Biochemist: Which surface does this 77-residue minibinder cover on its target, the NGG1p interacting factor NIF3 from Kytococcus?

The target is: MTTHQSSRIDTLVFTVPRDDADAVLAALFAAGAGRIGDYTECAFTVDGVGQFRPVGDADPTIGTVGEIERVEERRCEVPFTAAEKEAILAALVAAHPYEEPSFFVIANAA

The starting binder is: GLENLSSDQTFGLAARIMKYAAENAADKLSDEQFLRLGSRPYEKMKKYVTPQQQEEMLRTIEENFEKFKQRKRELAQ

Structure prediction before any mutation:
Amino acid sequence: MTTHQSSRIDTLVFTVPRDDADAVLAALFAAGAGRIGDYTECAFTVDGVGQFRPVGDADPTIGTVGEIERVEERRCEVPFTAAEKEAILAALVAAHPYEEPSFFVIANAA
Amino acid sequence: GLENLSSDQTFGLAARIMKYAAENAADKLSDEQFLRLGSRPYEKMKKYVTPQQQEEMLRTIEENFEKFKQRKRELAQ
């Protein structure tokens, strides 16, 4: 459901190791995300701890196969114009330290 | 995602991102984090482009990295 005539603002939500958060945010802003009216580089962030267990043939950058790893991460929520979704996701994948970043998009129903 | 963009569109976006980051975020990125913005798209695309295109991509990465380093020096002065 579209909300208004100009363009819909959706939200990209992702997690990233803390030391990489600024780089990923910079890439997203470069691709055009984070703009709301006269404000740029808009984002909401919160610090937390992510965890995972690499299994099977995983070749982890951090941790050991079979063991749970806990990583200090930042959850980032970044607004973007819905029409720019492909460019925004490409920027996320290019900049993110993980090959398959954890993310989802919230489509604005308002 | 990336499967909806051509090879030229994908690396063109990466080049735009590197240029923007070099100009506007030099104080927020390590050298490694900056280089990742170009090297990852390059590694994913290189097998789909000609050797000449590969050289152009690497040259673009190097040129933007030099701009990034110059900007970092200016900001640190």

Structural biologist: It covers two alanine-rich target helices, around D19 to A31 and E86 to A95, along with nearby loop residues. All the structures and outcomes I describe are computed rather than measured.

Biochemist: Binder Q33, in helix 2, hydrogen-bonds to target D20 and the D19 backbone, and rests against A23. Does Q to Y at position 33 help or hurt?

Structural biologist: It hurts predicted binding. The mutant has no reliable placement on the target, so I can only infer that a bulky ring suits this acidic edge less than a slim amide does.

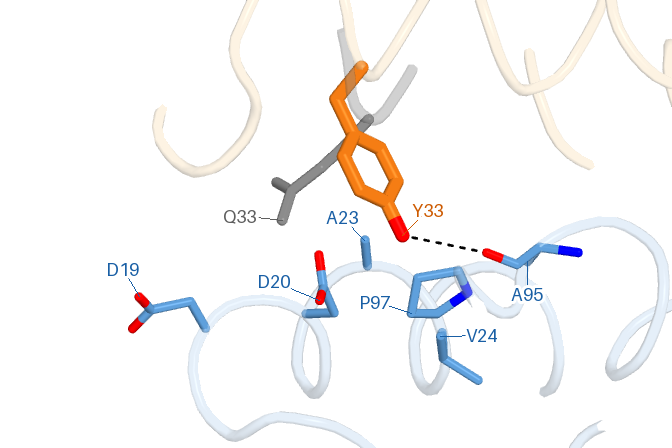
Q to Y at position 33, with the old side chain gray, the new one orange, and target residues including D19, D20 and A23 blue. Here and below, any dashes link polar atoms that lie close in one sampled model; some don't hold up in repeat predictions, and the text doesn't count them.

Biochemist: Binder Y20, in helix 1, lies against target A30. Does Y to L at position 20 make the binder less effective?

Structural biologist: Yes, it is predicted to be less effective. The new contacts are uncertain, but leucine may cover this patch less well than a broad ring.

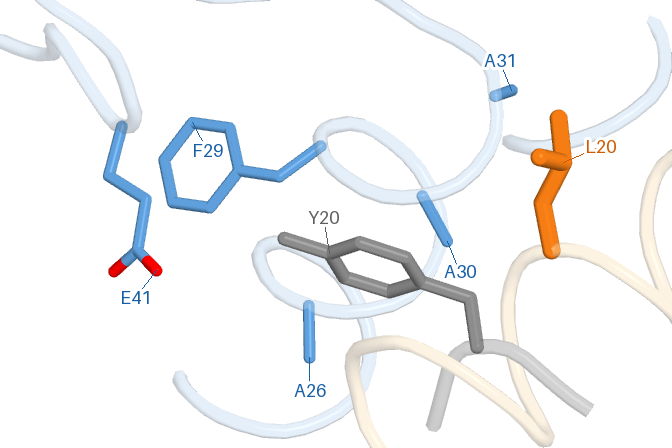
Y to L at position 20, near target F29, A30 and E41.

Biochemist: Binder R16 grazes target A30 and A31, while binder K28 grazes target D22 and E41. Describe the change in predicted affinity from R to E at position 16 with K to S at position 28.

Structural biologist: Predicted affinity falls, and no dependable structure emerges. Making the binder more negative may be unhelpful against an acidic target, though I cannot separate the two mutations.

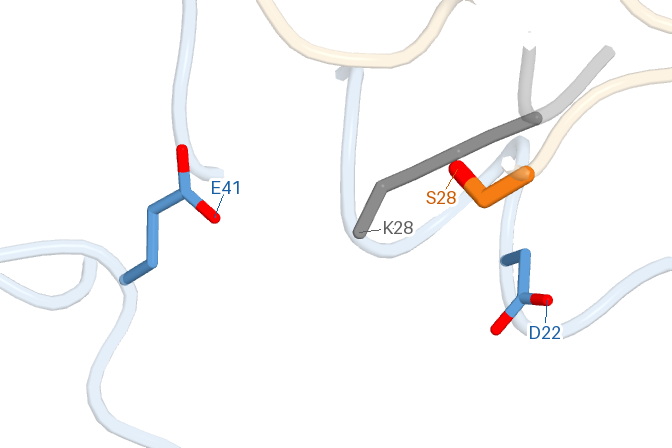
K to S at position 28, near target D22 and E41.

Biochemist: Binder L13, in helix 1, touches target A87. Is complex formation favoured or disfavoured by L to I at position 13?

Structural biologist: Neither; predicted formation is about the same. Isoleucine touches A87 and A90, and binder K28 gains a salt bridge to target E41, without a net benefit. Either hydrophobic side chain seems adequate, and leucine stays.

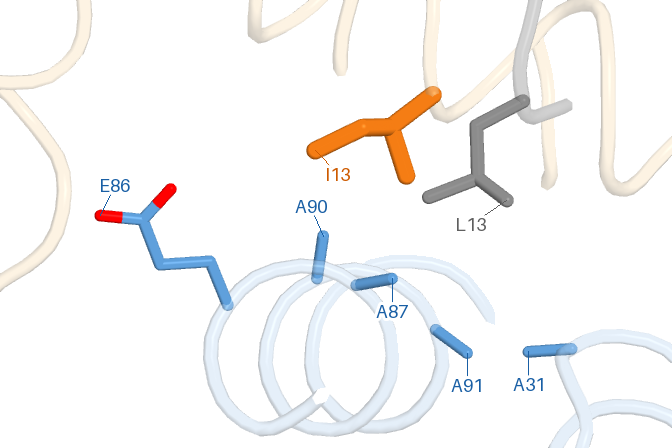
L to I at position 13, near target A87, A90 and A91.

Biochemist: Binder R40, in helix 2, lies on target A94 and P97 and hydrogen-bonds to the backbone of H96 and P97. Does R to F at position 40 help or hurt?

Structural biologist: It hurts, according to the prediction, and leaves the binding geometry uncertain. A rigid ring with no hydrogen-bond donor may be a poor partner for that exposed backbone.

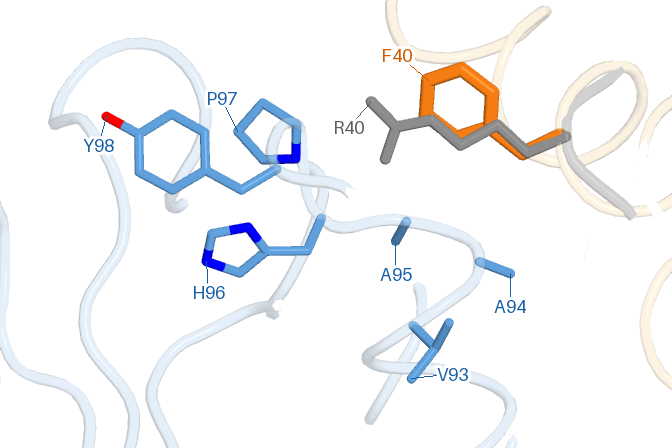
R to F at position 40, laid onto the earlier design's pose near target A94, H96 and P97.

Biochemist: Binder I17, in helix 1, sits among target A27, A30 and A91, and binder R40 holds the target loop around P97. Does I to D at position 17 with R to K at position 40 render the binder less effective?

Structural biologist: Yes, less effective in the prediction, with no trustworthy contacts to inspect. Burying a carboxylate among alanines is probably costly, but the lysine may contribute too.

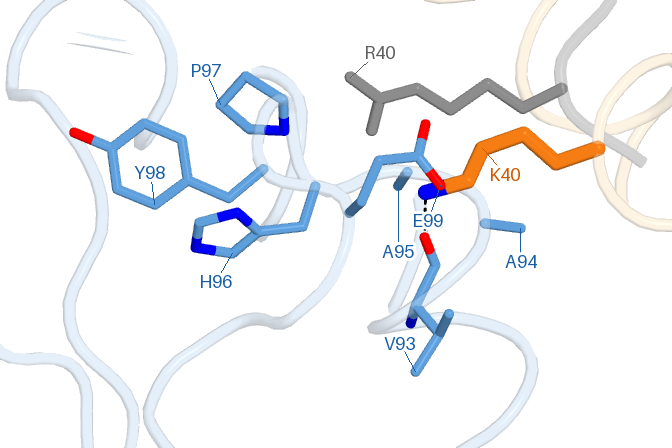
R to K at position 40, near target A94, H96 and P97.

Biochemist: Binder L13 meets target A87, beside the alanines under binder I17. How does predicted affinity change with L to E at position 13 and I to M at position 17?

Structural biologist: It falls, and the mutant cannot be placed with confidence. Glutamate may be too polar for this surface, methionine may fit less snugly, or both.

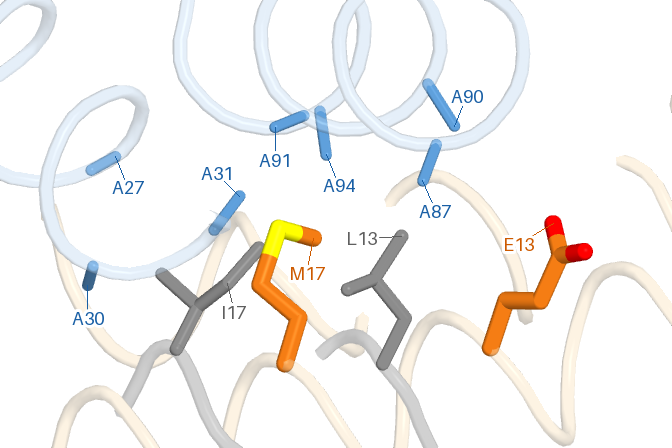
L to E at position 13 and I to M at position 17, near target A27, A30, A87 and A91.

Biochemist: Binder R36 forms a salt bridge with target D20 and touches P97. Is complex formation favoured or disfavoured by R to Q at position 36, together with I to R at position 17 in the alanine patch?

Structural biologist: Strongly disfavoured in the prediction, with no reliable arrangement. The pair removes a salt-bridging charge and puts a long, charged side chain against methyl groups; either could be costly.

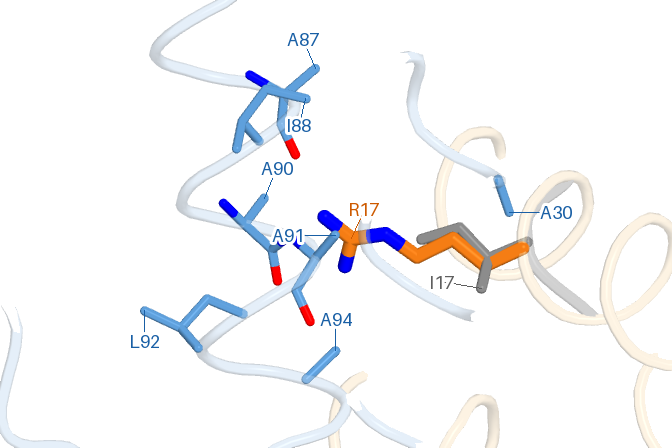
I to R at position 17, laid onto the earlier design's pose near target A30, A90 and A91.

Biochemist: Back to binder Q33 and its hydrogen bonds with target D19 and D20. Does Q to F at position 33 help or hurt?

Structural biologist: It hurts modelled binding. The contacts are unresolved, but both aromatics tried here lose, suggesting a preference for a slimmer, polar side chain. The starting design remains the running best.

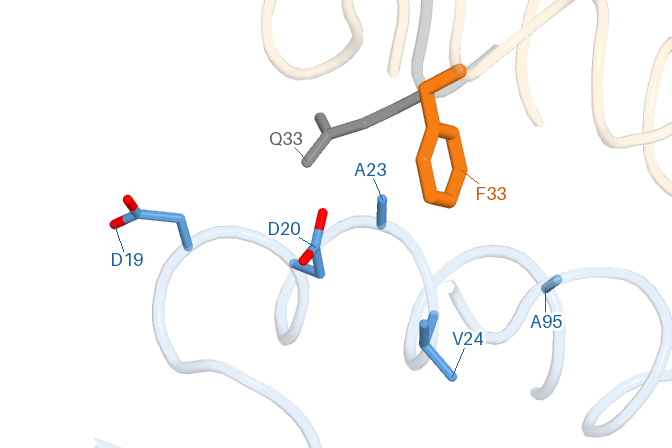
Q to F at position 33, near target D19, D20 and A23.

Biochemist: Binder A25, in a loop, only brushes target A26, and binder T60, in helix 3, makes no consistent target contact. Does A to F at position 25 with T to V at position 60 make the binder less effective?

Structural biologist: No, it is predicted to be far more effective. F25 spreads over target D22, A26 and F29, while V60 still lacks a consistent contact. Binder L5 gains target A90, and L13 gains A90 and A91, although I17 loses A30 and Q33 loses D20 and A23. The ring probably helps by covering more surface, but neither mutation is tested alone. Both enter the running best.

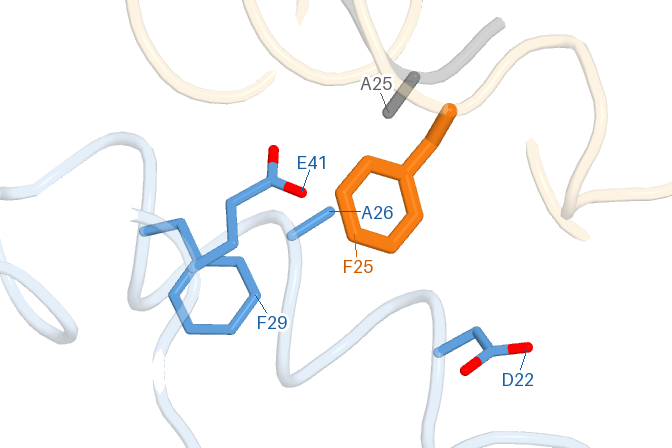
A to F at position 25, near target D22, A26 and F29.

Biochemist: In that loop, binder K28 hardly reaches target D22 and E41. Describe the change in predicted affinity from K to R at position 28.

Structural biologist: Predicted affinity rises. R28 forms a salt bridge with E41, plausibly because arginine reaches farther and offers more hydrogen-bond donors. Binder L2 gains target A94, while Y20 loses its packing against E41 and R40 its hydrogen bond to the A95 backbone. R28 is carried forward.

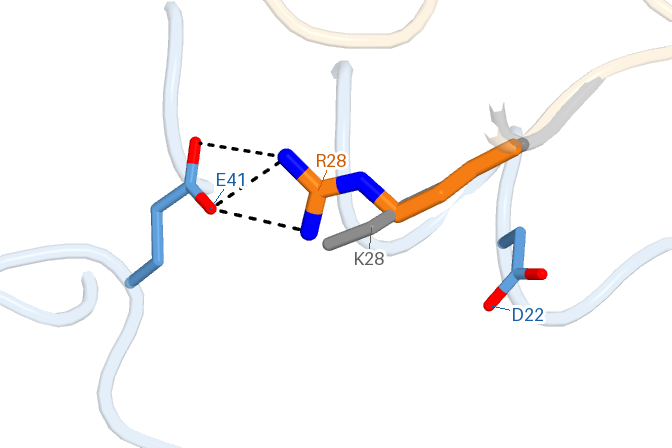
K to R at position 28, near target D22 and E41.

Biochemist: Binder R40 now makes a salt bridge with target D20 and lies along A95, H96 and P97. Is complex formation favoured or disfavoured by R to S at position 40?

Structural biologist: Neither; it is essentially unaffected in the prediction. Serine hydrogen-bonds to the target A94 backbone. Binder R16 and L37 gain target A30 and A95 respectively, while binder K44 loses a hydrogen bond to the Y98 backbone. The gains may offset the losses, and the running best keeps arginine.

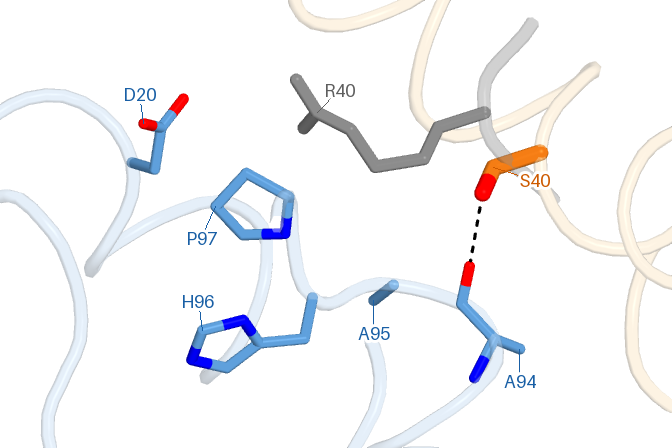
R to S at position 40, near target D20, A94 and P97.

Biochemist: With that arginine again contacting target D20 and A95 to P97, does R to K at position 40, on its own, help or hurt?

Structural biologist: It hurts predicted binding. Lysine hydrogen-bonds to the backbone of target V93 and H96 instead of pairing with D20. Binder R28 gains target D22, and binder K44 trades its V93 backbone bond for an E99 salt bridge, but binder L5 and P41 lose A90 and A94 respectively. These shifts don't clearly explain why serine is tolerated and lysine isn't. Arginine stays.

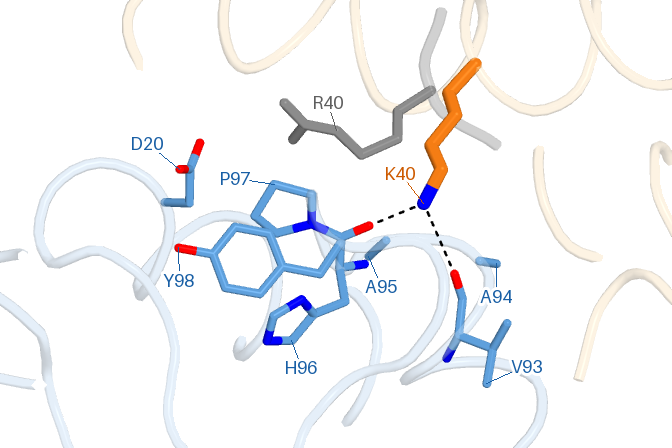
R to K at position 40, near target D20, V93 and H96.

Biochemist: Binder P41, in helix 2, touches target A94. Does P to L at position 41 render the binder less effective?

Structural biologist: No, more effective, as modelled. Leucine covers both A94 and A95. Binder I17 regains target A30, L37 gains A95, and R40 recovers its bond to the A95 backbone. Leucine offers more nonpolar surface and restores a backbone NH, which may steady the helix. It joins the running best.

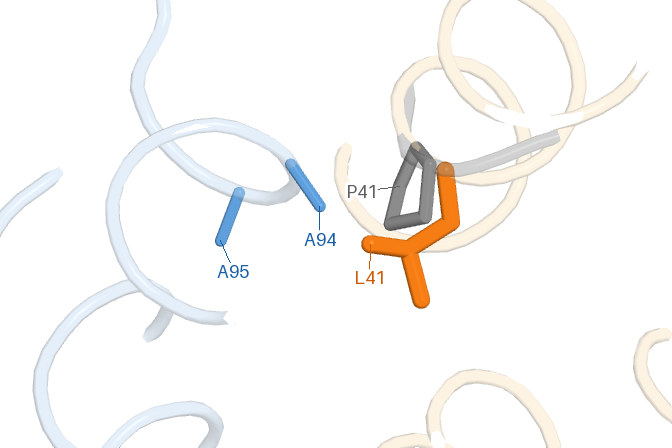
P to L at position 41, near target A94 and A95.

Biochemist: Binder Y20 now rests on target F29 and A30 and hydrogen-bonds to E41. What happens to predicted affinity with Y to F at position 20?

Structural biologist: It holds roughly steady. Phenylalanine contacts target A26, F29, A30 and E41. Given leucine's earlier loss, the ring seems to matter more than the hydroxyl. Tyrosine is retained.

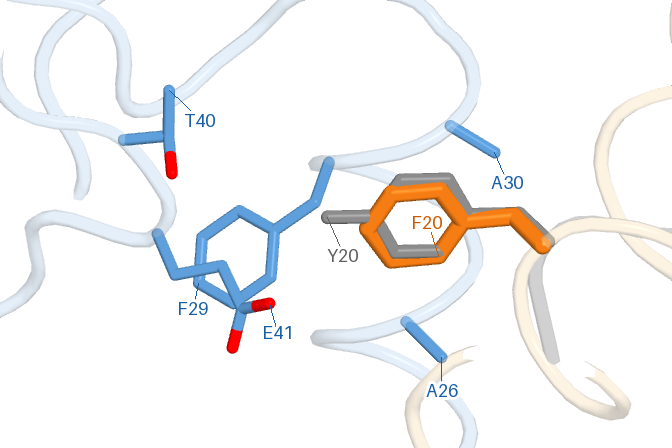
Y to F at position 20, near target A26, F29, A30 and E41.

Biochemist: Binder R16 skims target A30, and binder F25 covers target D22, A26 and F29. Is complex formation favoured or disfavoured by R to W at position 16 with F to L at position 25?

Structural biologist: Disfavoured, by the prediction. Tryptophan still only skims A30, and leucine keeps just A26. Lost coverage at position 25 is a likely cause, though the tryptophan may share the blame.

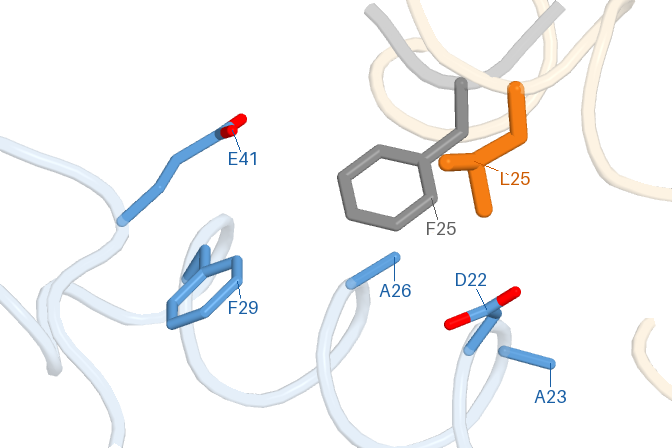
F to L at position 25, near target D22, A26 and F29.

Biochemist: Which design is best overall?

Structural biologist: The one carrying A to F at position 25, K to R at position 28, P to L at position 41 and T to V at position 60. Its predicted binding is far better than the starting design's, and its interface is confidently modelled.

Its sequence is: GLENLSSDQTFGLAARIMKYAAENFADRLSDEQFLRLGSRLYEKMKKYVTPQQQEEMLRVIEENFEKFKQRKRELAQ

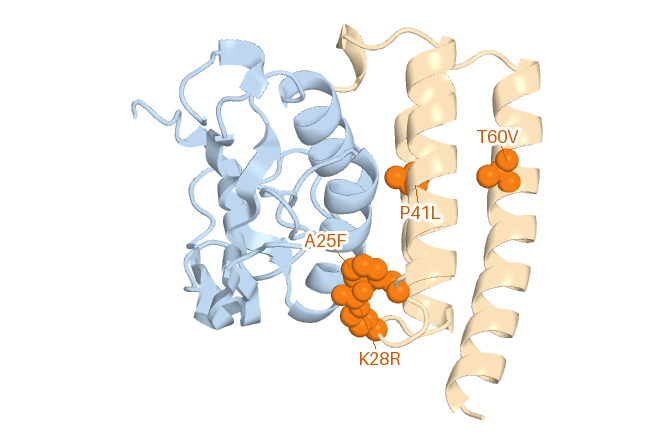
The whole final complex, with the target pale blue, the binder pale orange and side chains that differ from the start as orange spheres.

Biochemist: What does this target want from a binder?

Structural biologist: The predictions favour hydrophobic side chains over its alanines, supplied by binder L13, I17, L37 and L41, with aromatic rings at positions 20 and 25 near target F29. At the acidic rim they favour polar partners: binder R28 for target E41, Q33 for D19, and R36 for D19 and D20. Position 40 accepts arginine or serine.

They disfavour aromatics at position 33, leucine at 20, and phenylalanine or lysine at 40. Charges at 13 or 17 and leucine at 25 also look worth avoiding, though that evidence comes only from paired mutations.